# Side-chain preferences of a minibinder against a RES family NAD+ phosphorylase

The surface covered by the binder is a patchwork of helix, strand and loop, with hydrophobic side chains at its centre and arginines along its edge. It belongs to a RES family NAD+ phosphorylase from Acetobacteraceae, and a 71-residue minibinder meets it with two helices. All structures and binding changes described here come from a computational model that assesses predicted interfaces, not from measurement.

Target sequence: MDQVTGWQICREGQVELSGAKAQDGQRWNSPGRALVYLSEHPALAVLEARVHLDMPYAEVTHNHVLVRVALPADVEVVAAMPEDPRAIGDGWIAGGRSAVLSVPSMVLQQGRNLLLNPAHPRAQEVRIVAITPFRFDARLWGGCP

Starting binder: SGDSREDIAQEFYELLNEYEEDFDALFDNLPDEEFQDFLMEILAAFAEAKTKEELREEFEALLEEYLEMIS

Predicted starting complex, target first:
Amino acid sequence: MDQVTGWQICREGQVELSGAKAQDGQRWNSPGRALVYLSEHPALAVLEARVHLDMPYAEVTHNHVLVRVALPADVEVVAAMPEDPRAIGDGWIAGGRSAVLSVPSMVLQQGRNLLLNPAHPRAQEVRIVAITPFRFDARLWGGCP
Amino acid sequence: SGDSREDIAQEFYELLNEYEEDFDALFDNLPDEEFQDFLMEILAAFAEAKTKEELREEFEALLEEYLEMIS
């Protein structure tokens, strides 16, 4: 199969592949550059979403979905976390080198996040395969730091 | 004595890769609530494990349990 799978947890109603959610800039892209952040595994997607919820479990609104995305097998790999991930991401976007960039996760050592460049010609091949309701479990807030 | 969190996380990553096809089968064949339950159980197992062996044993036991539900 000439495809790879990406996963994302997001709020119901905020599913999009245009990269609009990242336009203010994130770890791998400067402001004004659209980019879609996915994970290689649904467990990693949950962990990524968990670490960005800076609130007690009781305050979590339970309106999330788990999204499964089919991506073209056009992947460039960043083997190790660079000193300037934003510069690396910006250069990859501008260069139009691959549809997908595989990057290290800060959340799960050795795990990979998959970044989709929505401006790449092969981004047209990307499809949402499934959207399913998702609820965080309080055990991910165990030991409440 | 236990393993470091780095070692346990590496084991978790290896388990996710090792059983990727089984994850696909569970996602495709379990009701959404059951798949979500499975996902939370393995993440809780990761969070609670003190050793790589403990994690692997619990992960594989959970996987076997849920695969039985779709067999």

Each step makes one swap in the best design so far and is compared with that design.

## 1. p.Asn17Met

Asn17, in the binder's first helix, has no consistent contact with the target. Replacing it with methionine is predicted to boost binding, and the swap is carried forward. Met17 lies against target Glu40 and His41, probably because its longer, nonpolar chain can reach this loop. Binder Tyr13 also gains packing and a hydrogen bond with Glu40, and binder Gln10 a hydrogen bond with target Gln110.

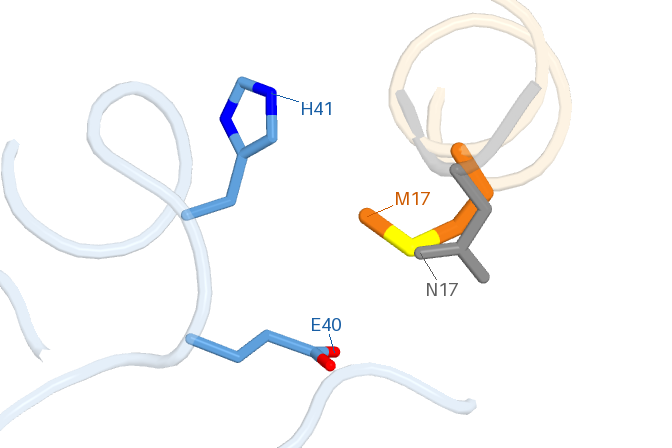
The p.Asn17Met swap beside target Glu40 and His41, with the old side chain gray, the new one orange and target residues blue. The close-ups each come from a single predicted structure, whose polar contacts are dashed; the text goes by what most predictions agree on, which may be fewer bonds.

## 2. p.Gln36Tyr

In the second helix, Gln36 rests against target Phe134 and Arg135 and hydrogen-bonds to the Arg135 backbone. With tyrosine here, predicted affinity falls, so glutamine stays. Tyr36 keeps those interactions, but binder Phe46 loses contact with target Leu108. The bulky ring may be shifting the helix.

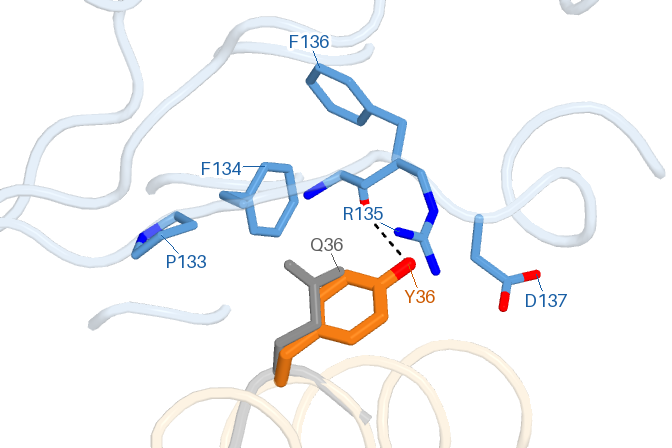
The p.Gln36Tyr swap with target residues Pro133 to Asp137.

## 3. p.Gln10Lys

Gln10, in the first helix, touches and hydrogen-bonds to target Gln110. Lysine is predicted to be neutral and is not adopted. It keeps the contact without the bond, while binder Tyr13 stops packing against target Glu40. Neither lost interaction appears essential.

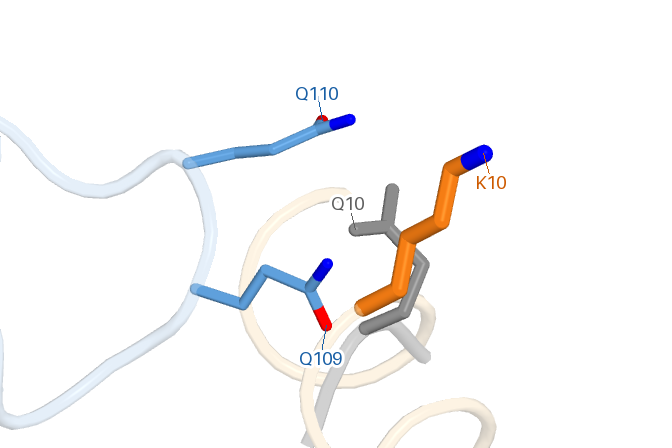
The p.Gln10Lys swap near target Gln109 and Gln110.

## 4. p.Met40Ile

Binder Met40 reaches from the second helix to target Val46, Phe134, Asp137 and Leu140. Isoleucine leaves predicted affinity about level, and methionine remains. The shorter, branched chain retains only Phe134 and Asp137, and the binder's Gln10 hydrogen bond disappears. The contacts do not explain why these losses cost so little.

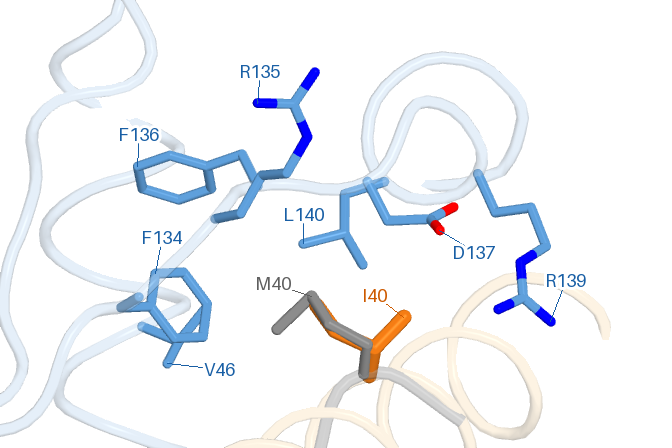
The p.Met40Ile swap among target residues including Val46, Phe134, Asp137 and Leu140.

## 5. p.Asp28Glu

Asp28, in the first helix, forms a salt bridge with target Arg68. By the model, the glutamate variant is about as likely to bind, and it is set aside. The bridge survives the extra methylene, suggesting that the flexible arginine accommodates either acid. The binder's Gln10 hydrogen bond is again lost.

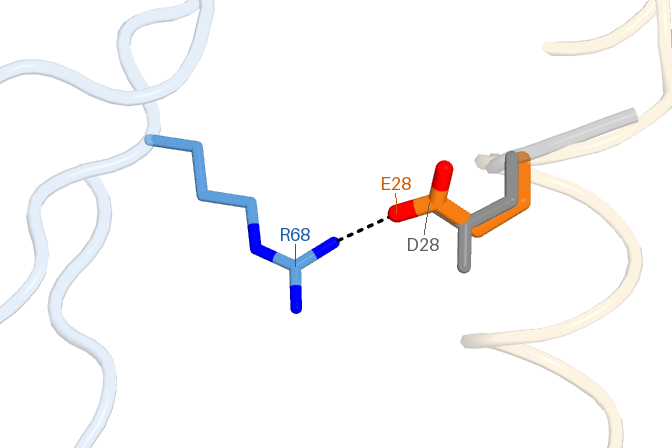
The p.Asp28Glu swap opposite target Arg68.

## 6. p.Glu48Lys

Glu48, in the second helix, only grazes target Arg139. Reversing its charge with lysine is expected to leave affinity essentially unchanged, so the swap is dropped. Lys48 has no lasting contact with the target, and the position is probably too peripheral for charge to matter.

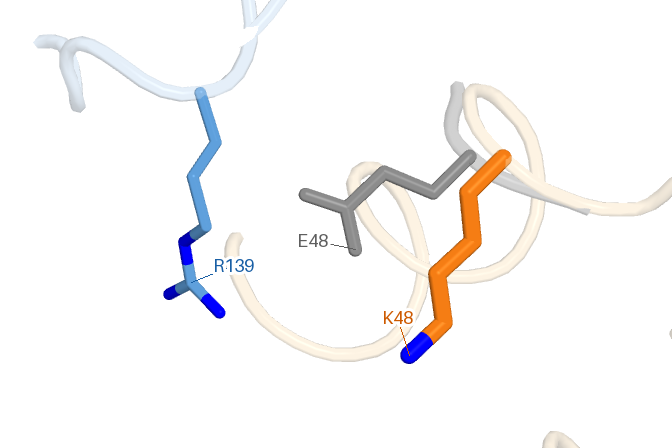
The p.Glu48Lys swap near target Arg139.

## 7. p.Leu39Arg

Leu39, in the second helix, nestles against Pro42, Ala43 and Val46 of a target helix. Arginine is predicted to be severely deleterious and is rejected. The model cannot place this variant on the target with confidence, so no new contacts can be assigned. A plausible cause is that a long, charged side chain is forced into a hydrophobic patch with nothing to compensate its charge.

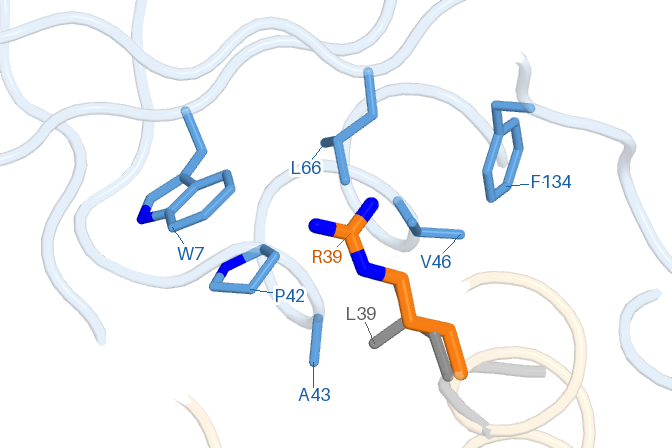
The p.Leu39Arg variant laid onto the earlier design's pose, with target residues including Pro42, Ala43 and Val46.

## 8. p.Phe12Val

The ring of Phe12 extends from the first helix to target Leu108. Valine is expected to reduce affinity, and phenylalanine is retained. Val12 makes no regular target contact. Binder Leu39, Met40 and Phe46 also lose touch with target Pro42, Val46 and Leu108, respectively, which suggests that the ring helps seat the second helix as well.

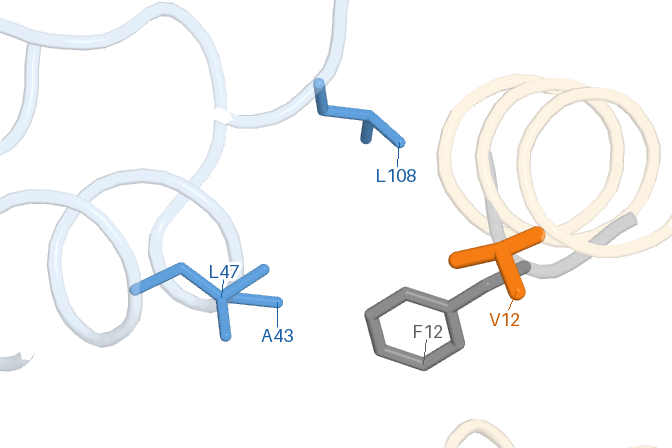
The p.Phe12Val swap with target Ala43, Leu47 and Leu108.

## 9. p.Phe23Lys

Phe23, in the first helix, leans on target His41. Predicted affinity hardly moves with lysine, and the swap goes no further. Lys23 touches both His41 and Pro42, while the binder's Gln10 hydrogen bond lapses. Lysine's hydrocarbon stem can apparently stand in for the ring.

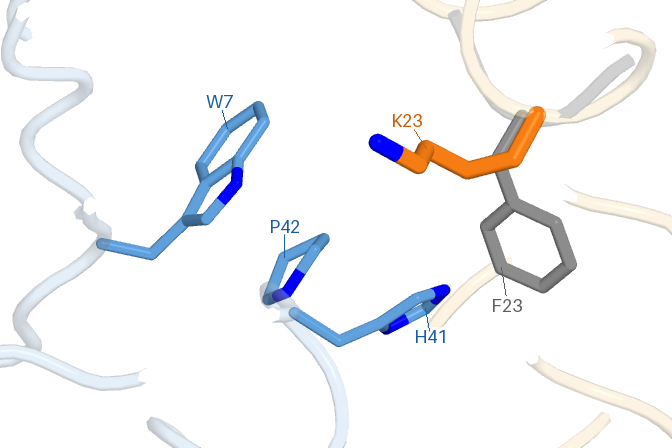
The p.Phe23Lys swap beside target Trp7, His41 and Pro42.

## 10. p.Gln36Asn

Binder Gln36, which contacts target Phe134 and Arg135 and bonds to the latter's backbone, is now shortened to asparagine. This is expected to enhance affinity, and the variant becomes the best design so far. Asn36 keeps the Phe134 contact and the backbone hydrogen bond but no longer packs against Arg135. No added contact explains the gain. Together with the tyrosine result, it suggests that a compact side chain fits best here.

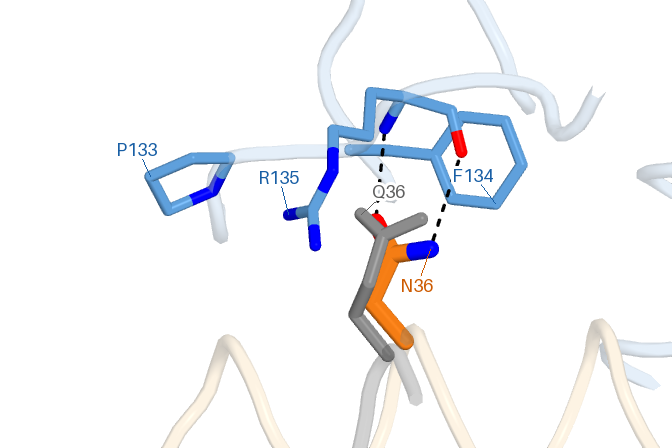
The p.Gln36Asn swap alongside target Pro133, Phe134 and Arg135.

## 11. p.Glu41Lys

Binder Glu41, in the second helix, forms a salt bridge with target Arg139. A swap to lysine is predicted to be neutral and is not kept. The bridge is gone, and Lys41 merely brushes the arginine. Exposed ion pairs often contribute little because water competes for both partners, which may apply here.

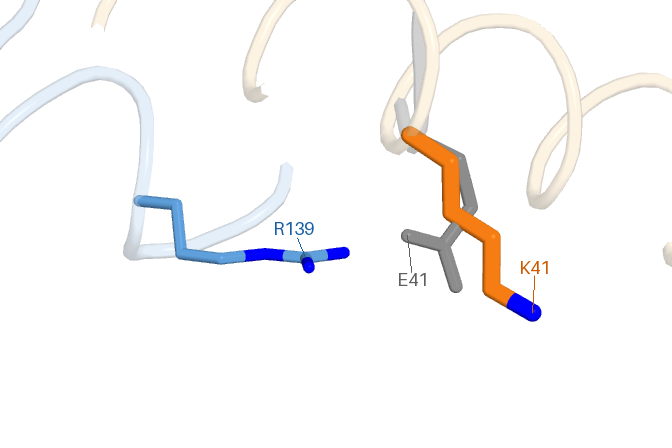
The p.Glu41Lys swap opposite target Arg139.

## 12. p.Asp24Thr

Asp24, in the first helix, has only glancing contact with target Trp7 and Arg68. Threonine neither boosts nor diminishes predicted binding appreciably, so aspartate stays. Thr24 just skims Arg68, and the original charge was probably contributing little.

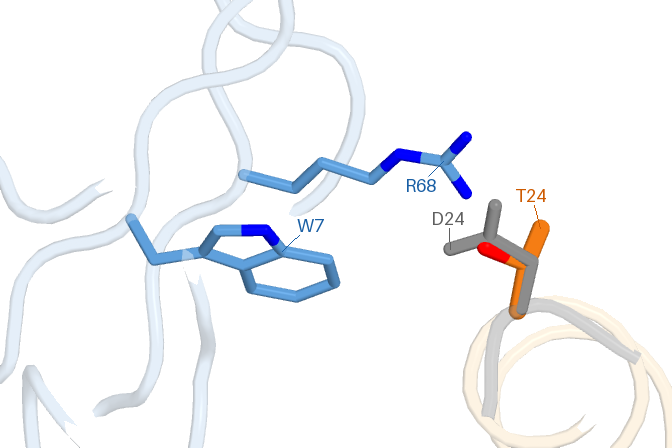
The p.Asp24Thr swap near target Trp7 and Arg68.

## 13. p.Glu20Met

Glu20, also in the first helix, lightly touches target Glu40. The model finds the methionine variant no more or less likely to bind, and it is left behind. Met20 settles against target His41, but binder Leu16, Met17 and Phe23 already cover that residue, so further packing may be redundant.

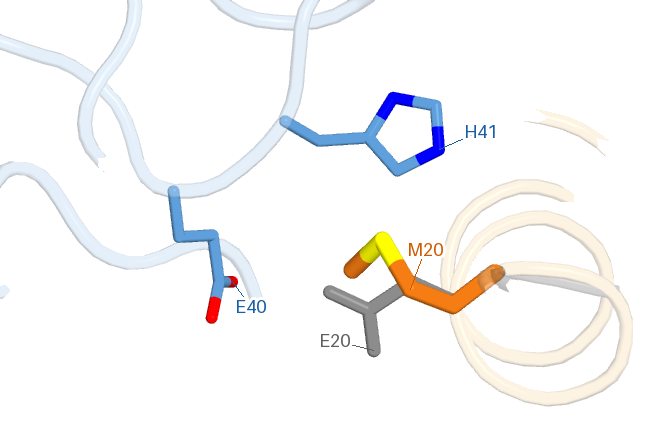
The p.Glu20Met swap beside target Glu40 and His41.

## 14. p.Tyr13Leu

From the first helix, Tyr13 contacts target Glu40, Leu108, Gln110 and Gly111, hydrogen-bonding to Glu40 and the Gln110 backbone. With leucine, expected affinity is much the same, and tyrosine is kept. Leu13 gives up Glu40 and the hydrogen bonds but still lies against Leu108, Gln110 and Gly111. Nonpolar coverage of this loop may matter more than the bonds.

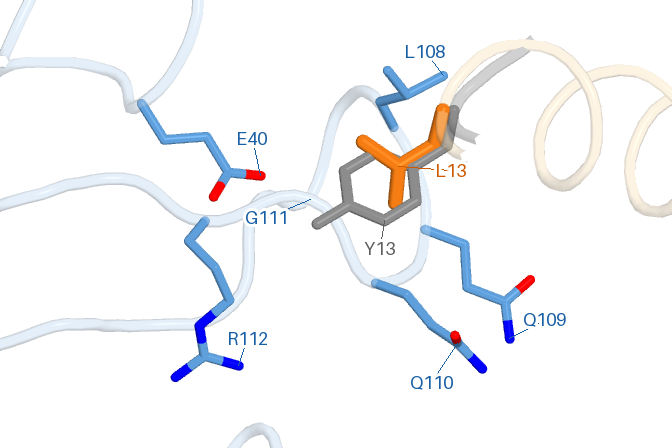
The p.Tyr13Leu swap with target Glu40 and residues Leu108 to Arg112.

## 15. p.Asp28Trp

Binder Asp28, the salt-bridge partner of target Arg68, is exchanged for tryptophan. The predicted effect is neutral, and the best design so far stands. Trp28 lies against Arg68 and Val129, while binder Phe27 loses contact with target Leu66 and Thr132. The new packing may offset the losses, or this position may simply count for little.

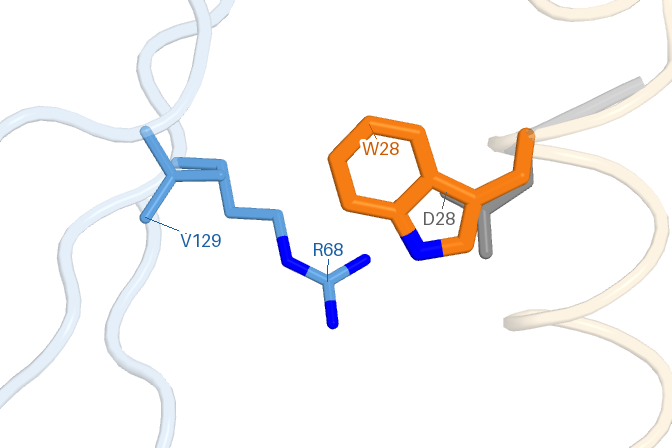
The p.Asp28Trp swap beside target Arg68 and Val129.

## 16. p.Glu41Val

Valine replaces binder Glu41, which pairs with target Arg139. Predicted affinity holds roughly steady, and the swap is not taken up. Val41 makes only marginal contact with the arginine, and binder Met40 loses its contact with target Val46. As with lysine, the result suggests that this salt bridge is dispensable.

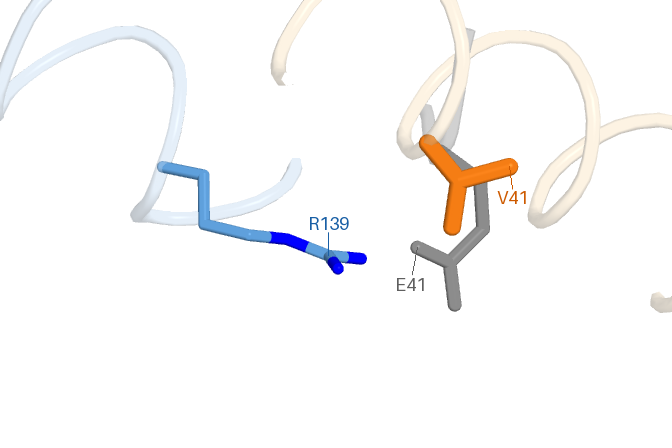
The p.Glu41Val swap opposite target Arg139.

## The resulting design and what the target favors

The best design overall carries p.Asn17Met and p.Gln36Asn. Its interface is modelled with confidence, and its predicted affinity is far above that of the starting binder.

Final binder: SGDSREDIAQEFYELLMEYEEDFDALFDNLPDEEFNDFLMEILAAFAEAKTKEELREEFEALLEEYLEMIS

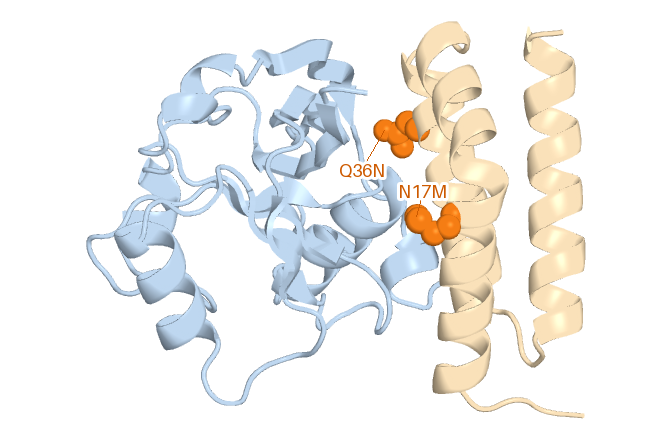
The whole final complex, with the target pale blue, the binder pale orange and the side chains that differ from the start as orange spheres.

The predictions favor a hydrophobic centre, with leucine at binder position 39 facing the target helix around Ala43 and a large nonpolar ring at position 12 reaching target Leu108. Beside this centre, they favor methionine at position 17 over target Glu40 and His41, and a compact amide at position 36 that hydrogen-bonds to the target's Arg135 backbone. Binder Leu16, Phe27, Phe35, Leu43, Ala44 and Phe46 add nonpolar contacts, although their importance is untested.

Other positions look more permissive. Binder positions 13 and 40 accept smaller hydrophobic residues, positions 10 and 23 accept lysine, and the swaps at 20, 24 and 48 make little predicted difference. The salt bridges to target Arg68 and Arg139 can each be given up without an evident penalty. What the predictions advise against is a small side chain at position 12, a bulky aromatic at position 36 and, above all, a charged residue such as arginine at position 39.